Changing an antibody Fv against a bacterial Nif11 domain-containing protein

Target, the Nif11 domain-containing protein: MSKENVEKLLFAGGSDKKLRAKYNAIETMDTFVATANGDGFEFNEDELKETLKEEGLSFESSGNPRARDIWLR

Starting Fv, numbered sequentially along each chain: VH: QVQLVQSGSEVKKPGASVKVSCKASGYNFARYITSWVRQAPGQGLEWMGWIYPHLNITKYGNNLQGRVTVTTDTSTATAYMEVRSLTSDDTAVYYCARQSILREDYSIDVWGQGTLVTVSS VL: DVVMTQSPLSLPVTLGQPASISCRSSQSLLDDDGIIDLNWFQQRPGQSPRRLIYKESDRASGVPDRFSGSGSGTTFTLKISRVEAEDVGIYYCMQDSELPYTFGQGTKVEIK

Predicted structure:
């Protein structure tokens, strides 16, 4: 588990529209984390929060309710 | 200043391999994608692949995936691109280029000077 | 793969006059966050490519305002409002919406 695994997920979603759509539909951080771990991106909720904070990103959608603004590209 | 400096031109025989180097300076090399793009004489541009050193992620174009390997040495801020089993169709200028991963500036922005690789029998 | 088709492939121009280059994609480049993943590069004779436009319409730093980009999700235009001698070269569109990244065939701009 690590913040690096958060970055791997966010990077993968930048170029994979299906992956982005799957995670953008998830409403809560605990389900987001559980889904990520099930997909092989191992991290916890604190690591997700810390990574988003460091990048100036928000778990909540910004401007478009179907597109969460967290993805690295 | 941001700069990419590539190794010199090469002449190869069919069946050989070539490895082109790309030395980066003026930026955090590990936190940018390095893309490789080639241009056959008188032809257009073809994206070959890229590497993101921080996460050690590589991606390749469909036509060259089996013959192309991209690598980096982060201690020297140098990217490498190797093409194996060369044919005359691989004669081209090979470019490295920096690419941001940030949402605000996603594109290839700085190019190396190019490396001519000539494959002839 | 996303196919990028440019027209014209050769564009003779008169100094001081406008010029326009078209690019079409085989699928929409509009992302779900509203960003259009279309770029324009200039390659002057004997030089490496240089970024002109990214995200369809954003000019890169140091690019003169006579260059502008516009378009929809599949059809894109690069305009030069007043052609100067230094604008001679080959212009490429590129999509970075999906891997592999793909370029148009190029448009050679030359002074007639």

All structures and verdicts on binding here came from computation, and none was checked by experiment.

The first mutant was H:R31L in CDR-H1 (H: and L: mark the antibody's heavy and light chains, and target residues have no prefix). Predicted affinity fell. The change traded a long, positively charged side chain for a hydrophobic one, but neither the starting Fv nor the mutant could be placed reliably on the target, so there were no contacts to explain the drop. The starting Fv remained the parent sequence, meaning the best design so far and the base for the next change.

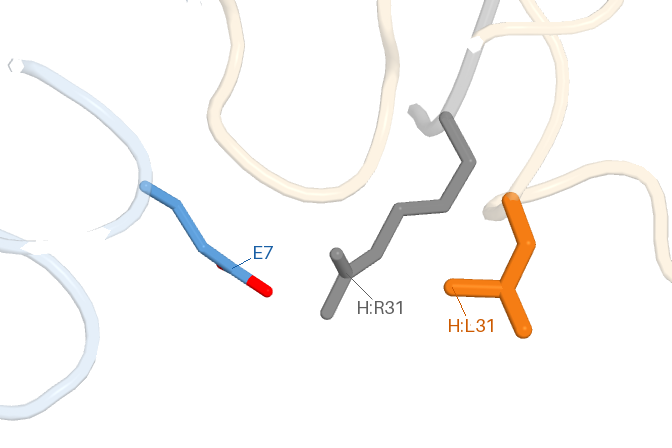
H:R31L near target E7, with the old side chain in gray, the new one in orange and the target's residues in blue. Here and below, any dashes link polar atoms that lie close in one sampled model; the description keeps to bonds found in a majority of the models.

The second mutant combined H:Y52L in CDR-H2, L:D32Q in CDR-L1 and L:E98K in CDR-L3, and its predicted binding was weaker. It lost an aromatic ring and two negative charges while gaining a positive one. With the binding mode still uncertain, the loss could not be traced to any one of these, and all were dropped.

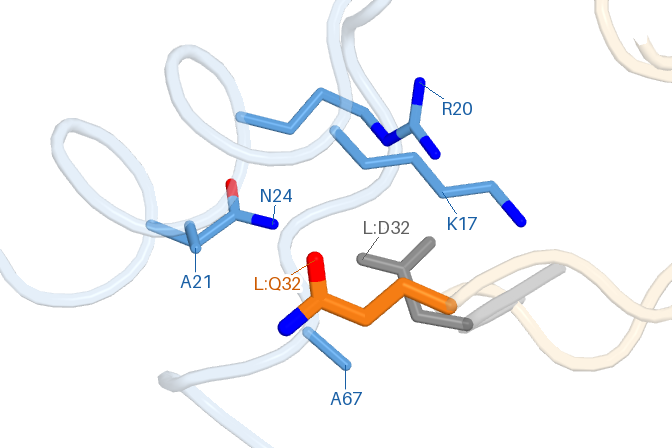
L:D32Q with target K17, R20, A21, N24 and A67.

Next came H:I101V and H:D105P in CDR-H3, along with L:D58N in CDR-L2. Predicted affinity stayed about level. Valine is a shorter version of isoleucine, proline restricts the backbone, and asparagine keeps the shape of aspartate without its charge. The combination produced no dependable complex, and the parent sequence was kept.

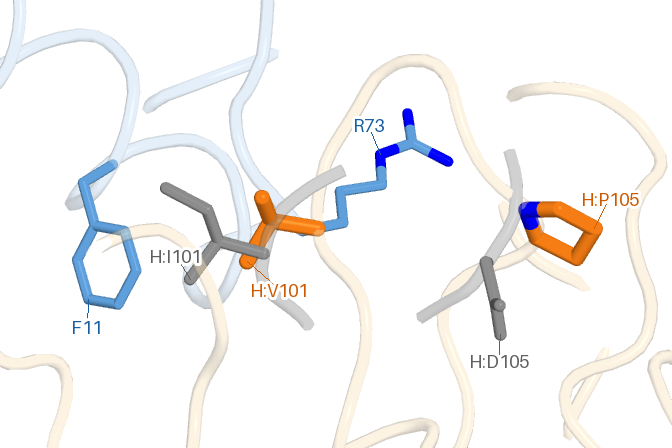
H:I101V and H:D105P with target F11 and R73.

Pairing H:R31T in CDR-H1 with H:Y106H in CDR-H3 was expected to hurt binding. Both side chains became smaller, and the position of the Fv on the target remained unresolved. This was another setback involving H:R31, although the accompanying histidine could equally have been responsible. Neither change was retained.

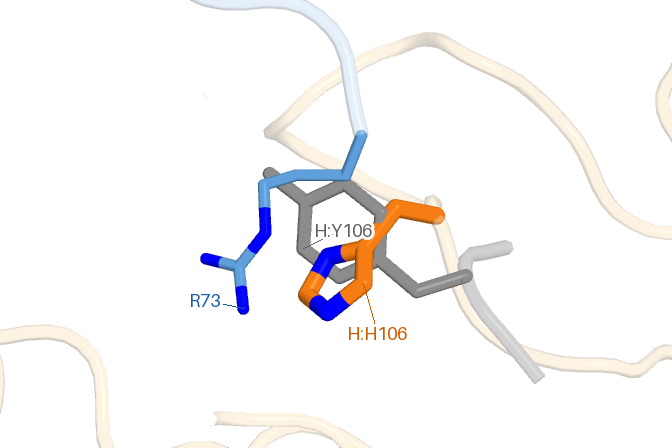
H:Y106H shown beside target R73.

L:D96W, in CDR-L3, made little difference to predicted binding. Tryptophan offers far more surface than aspartate, but that is useful only if it has something to lie against. No reliable arrangement emerged to show such a partner, so the aspartate stayed.

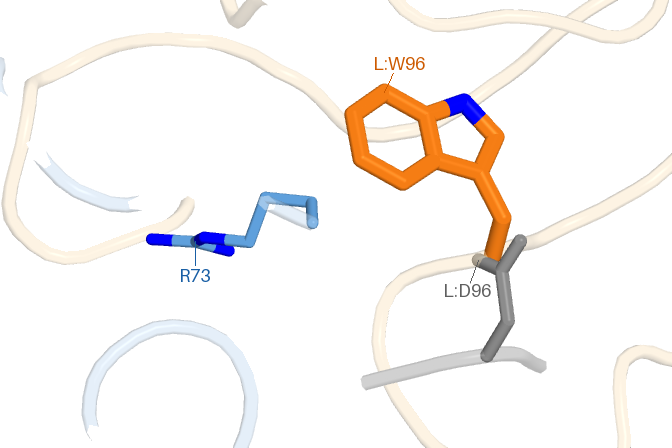
L:D96W shown beside target R73.

With H:I57H in CDR-H2, predicted affinity went down. A branched hydrocarbon side chain had become a more polar ring. That might mean the position prefers hydrophobic character, but without a trustworthy complex for either sequence this was only a guess. The parent sequence kept its isoleucine.

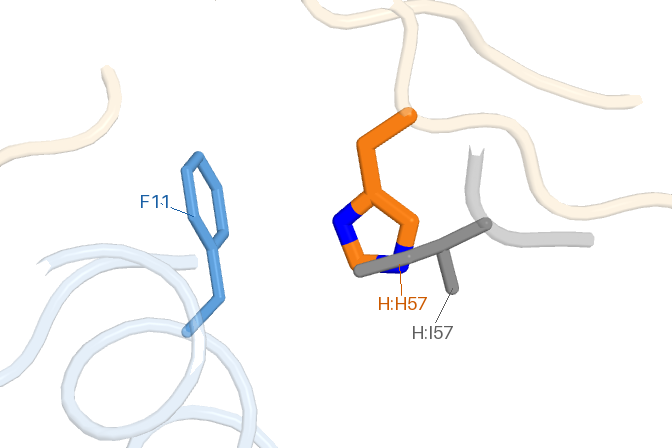
H:I57H next to target F11.

The following mutant carried H:R31W in CDR-H1, H:L55F in CDR-H2 and L:D37Q in CDR-L1, and it was predicted to bind more weakly. Adding aromatic bulk and removing charges left the binding mode as uncertain as before, and the set was discarded. Leucine, threonine and tryptophan at H:31 had now all appeared in poorer mutants, though only leucine had been tested alone.

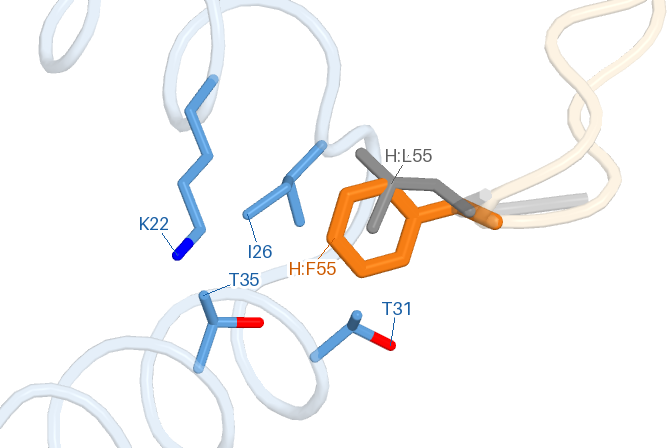
H:L55F with target K22, I26, T31 and T35, with the old binder laid onto the new pose.

H:L102R, in CDR-H3, raised predicted affinity. Where the leucine version had no settled placement, the mutant formed a well-defined complex. H:R102 made a salt bridge with target E55, packed against it and hydrogen-bonded to its backbone. Arginine suits such a site because its long stalk can lie along a neighbor while its charged tip donates hydrogen bonds. Since this was the only change, that pairing plausibly anchored the Fv. The mutant became the parent sequence.

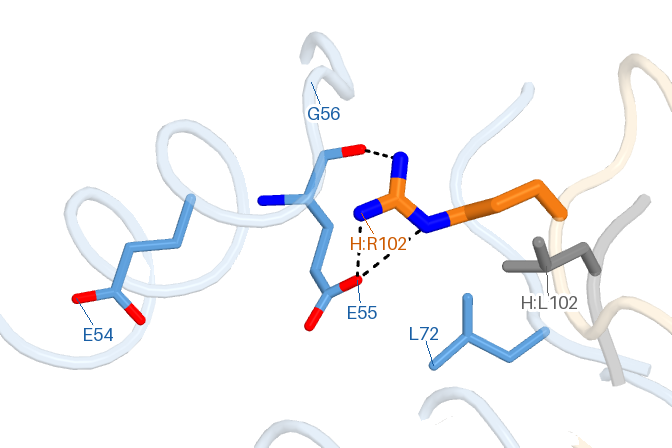
H:L102R with target E54, E55, G56 and L72.

On that background, H:L55K in CDR-H2 plus L:D32Q in CDR-L1 weakened predicted binding. In the parent sequence, H:L55 rested against E4, E7, K8 and F11 on a target helix, and L:D32 formed a salt bridge with R20. The mutant no longer had a reliable placement. Lysine might seem a match for those glutamates, but it would also bring a charge up against K8 and the F11 ring, while glutamine cannot make a salt bridge. Either could have done the damage, and neither was kept.

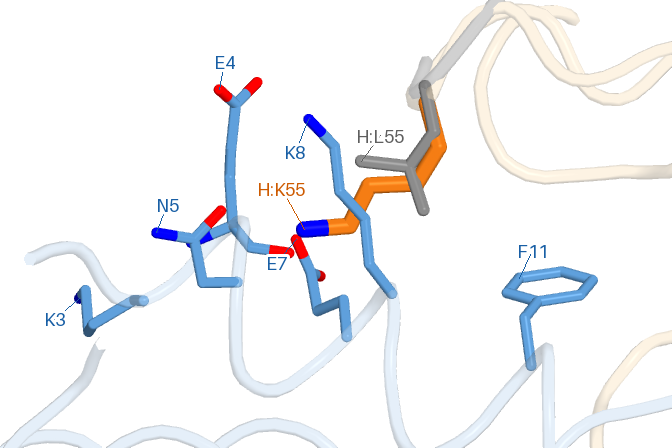
H:L55K with target K3, E4, N5, E7, K8 and F11, with the mutant laid onto the earlier design's pose.

Predicted binding was stronger for the mutant combining H:R103K and H:D105G in CDR-H3 with L:E98D in CDR-L3. H:R103 had packed against target D69 while sitting close to the like charge of R73. The lysine kept the packing, added a salt bridge to D69 and no longer showed that unfavorable approach. It is just as positive, so the difference probably lay in where its smaller tip sat. H:105 had no persistent target contact before or after. L:D98 grazed K17, which the glutamate had not consistently reached, and neighboring L:S97 gained a hydrogen bond to K17. The benefit could not be divided among the changes, and all three entered the parent sequence.

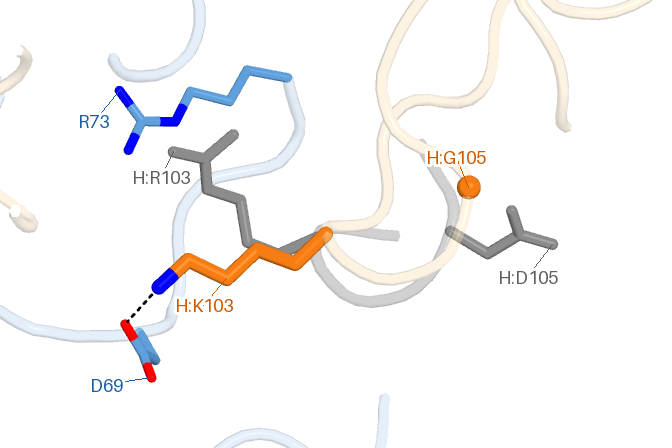
H:R103K and H:D105G with target D69 and R73.

H:R102Y in CDR-H3, made together with L:S28D in CDR-L1, lowered predicted affinity. The tyrosine hydrogen-bonded to E55 and packed against L72, but the arginine's salt bridge was gone. At L:28, aspartate only brushed K17, as serine had, so its new charge found no firm partner. The lost ion pair was the likelier cause, although the changes were not separated. The parent sequence stood.

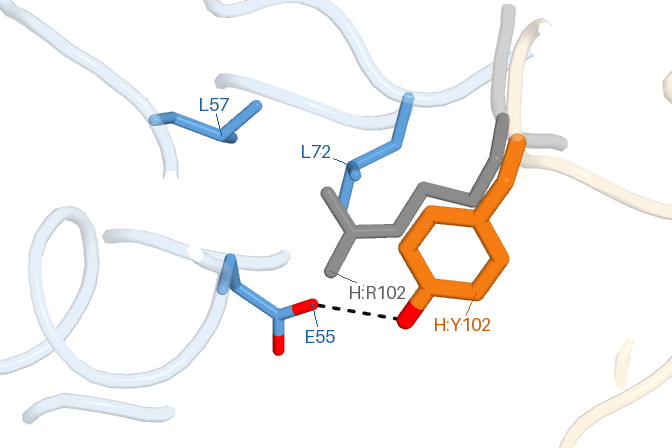
H:R102Y with target E55, L57 and L72.

H:R102E on its own made predicted binding far weaker. The salt bridge to E55 was lost, and the complex could no longer be modelled with confidence. A glutamate here would presumably face another negative charge and be repelled. This fitted the whole series at H:102, where the positive arginine had done better than neutral leucine or tyrosine and much better than an acid. Arginine was retained.

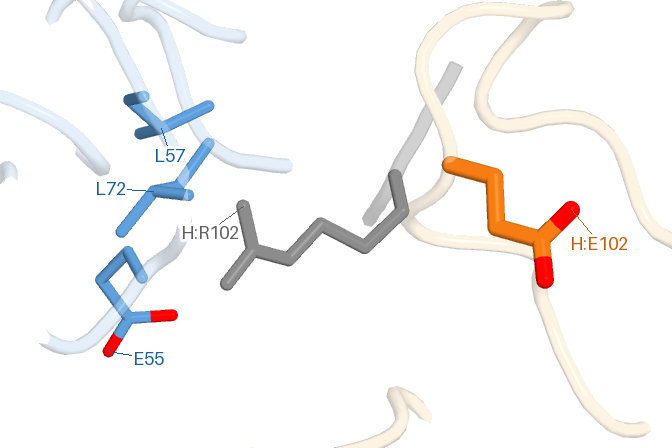
H:R102E with target E55, L57 and L72.

The pair H:I57V in CDR-H2 and L:D31E in CDR-L1 was expected to help. Valine packed against F11 just as isoleucine had, preserving a hydrophobic contact that the earlier histidine may have suited less well. L:D31 had formed salt bridges with R20 and R73, whereas the longer glutamate kept the bridge to R20 and packed against R73. These contacts did not obviously account for the gain. Both conservative changes were carried forward in the parent sequence.

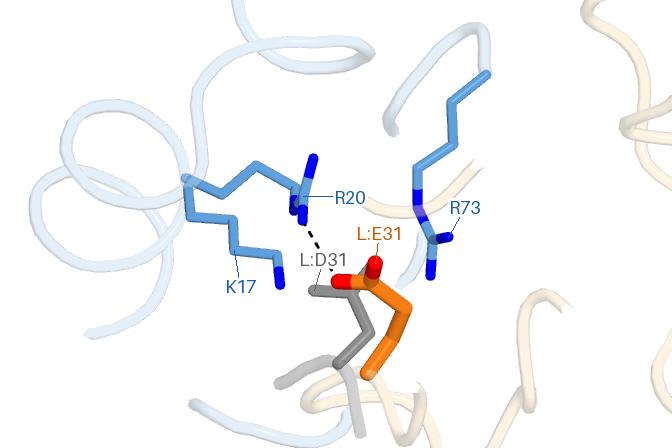
L:D31E with target K17, R20 and R73.

Predicted affinity rose with H:N28S in CDR-H1 and H:S107R in CDR-H3. Neither residue at H:28 made lasting contact with the target. H:R107 reached just far enough to graze G14 and R73, where serine had made no consistent contact. Elsewhere, H:R31 lost a salt bridge to E7, H:K103 stopped packing against D69, and L:E31 stopped packing against R73. The contacts therefore did not explain the improvement, and an indirect effect on loop shape was only a possibility. This mutant took over as the parent sequence.

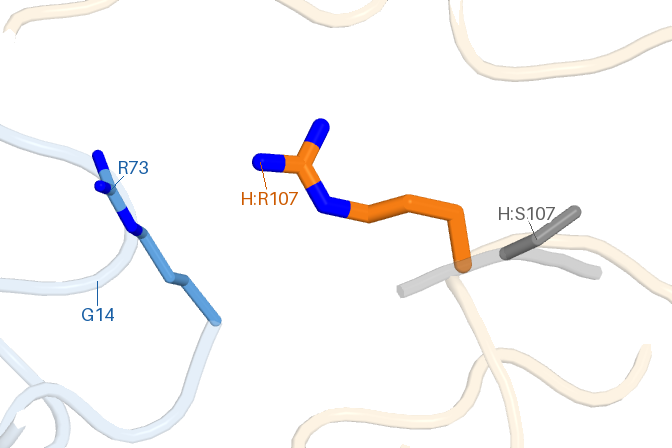
H:S107R with target G14 and R73.

Three changes in CDR-L1, L:S28V, L:D32N and L:D33P, gave weaker predicted binding. L:D32 had made salt bridges with R20 and R73 and a hydrogen bond to N24, while the asparagine managed only a backbone hydrogen bond to R73. Proline at L:33 exchanged a salt bridge with R73 for a glancing touch, and valine at L:28 lost the faint contact with K17. The heavy chain picked up interactions, with H:Y52 hydrogen-bonding to E7, H:R102 forming a salt bridge with E7, and H:R107 hydrogen-bonding to the R73 backbone. These apparently did not make up for removing the acids that faced the target's arginines, and the changes were dropped.

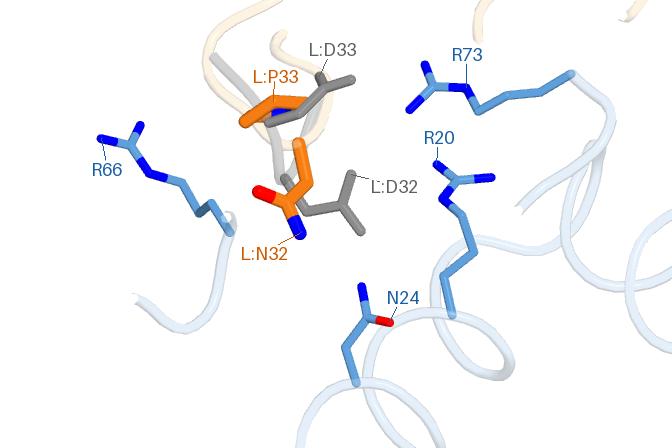
L:D32N and L:D33P with target R20, N24, R66 and R73.

The best design overall carried H:N28S, H:I57V, H:L102R, H:R103K, H:D105G, H:S107R, L:D31E and L:E98D. It had a confidently modelled interface and far stronger predicted binding than the starting Fv.

Its sequence: VH: QVQLVQSGSEVKKPGASVKVSCKASGYSFARYITSWVRQAPGQGLEWMGWIYPHLNVTKYGNNLQGRVTVTTDTSTATAYMEVRSLTSDDTAVYYCARQSIRKEGYRIDVWGQGTLVTVSS VL: DVVMTQSPLSLPVTLGQPASISCRSSQSLLEDDGIIDLNWFQQRPGQSPRRLIYKESDRASGVPDRFSGSGSGTTFTLKISRVEAEDVGIYYCMQDSDLPYTFGQGTKVEIK

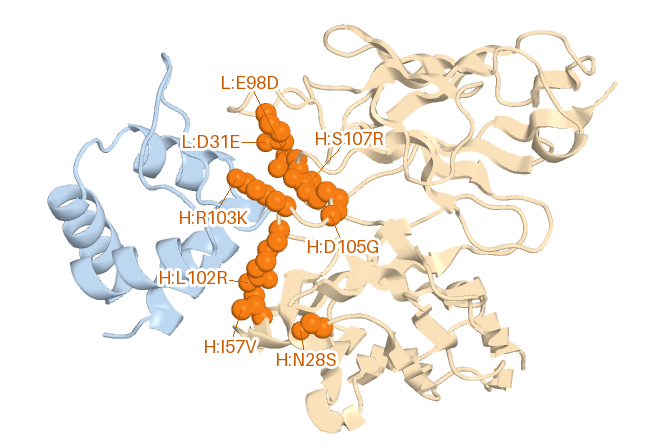
The whole final complex, with the target in pale blue, the binder in pale orange and the side chains that differ from the start as orange spheres.

For this target, the predictions favor a hydrophobic patch supported by matched charges. In the final model, target F11 was contacted by H:I33, H:W50, H:Y52, H:L55, H:V57 and H:I101, which points to aliphatic or aromatic side chains at those positions. H:I101 also packed against L72 and R73 and shared a backbone hydrogen bond with R73, while H:W50 and L:L99 rested on S15. Polar side chains added hydrogen bonds, from H:H54 to E7 and from L:S97 to K17.

The target's E55 and D69 called for positive partners. Arginine at H:102, which paired with E55 and packed against L72, had the clearest support because it was tested alone. H:R31 also paired with E55 in the final model, and H:K103 with D69. The target's R20 and R73 called for acids in CDR-L1, where L:E31 and L:D32 bridged to both, L:D33 bridged to R73, and L:D32 also hydrogen-bonded to N24.

Above all, the predictions argue against an acid at H:102. They also favor keeping the arginines at H:102 and H:31. More tentatively, since the evidence came from combined changes or uncertain complexes, they discourage neutralizing L:D32 and L:D33 or placing charged or more polar side chains at H:55 and H:57 beside F11.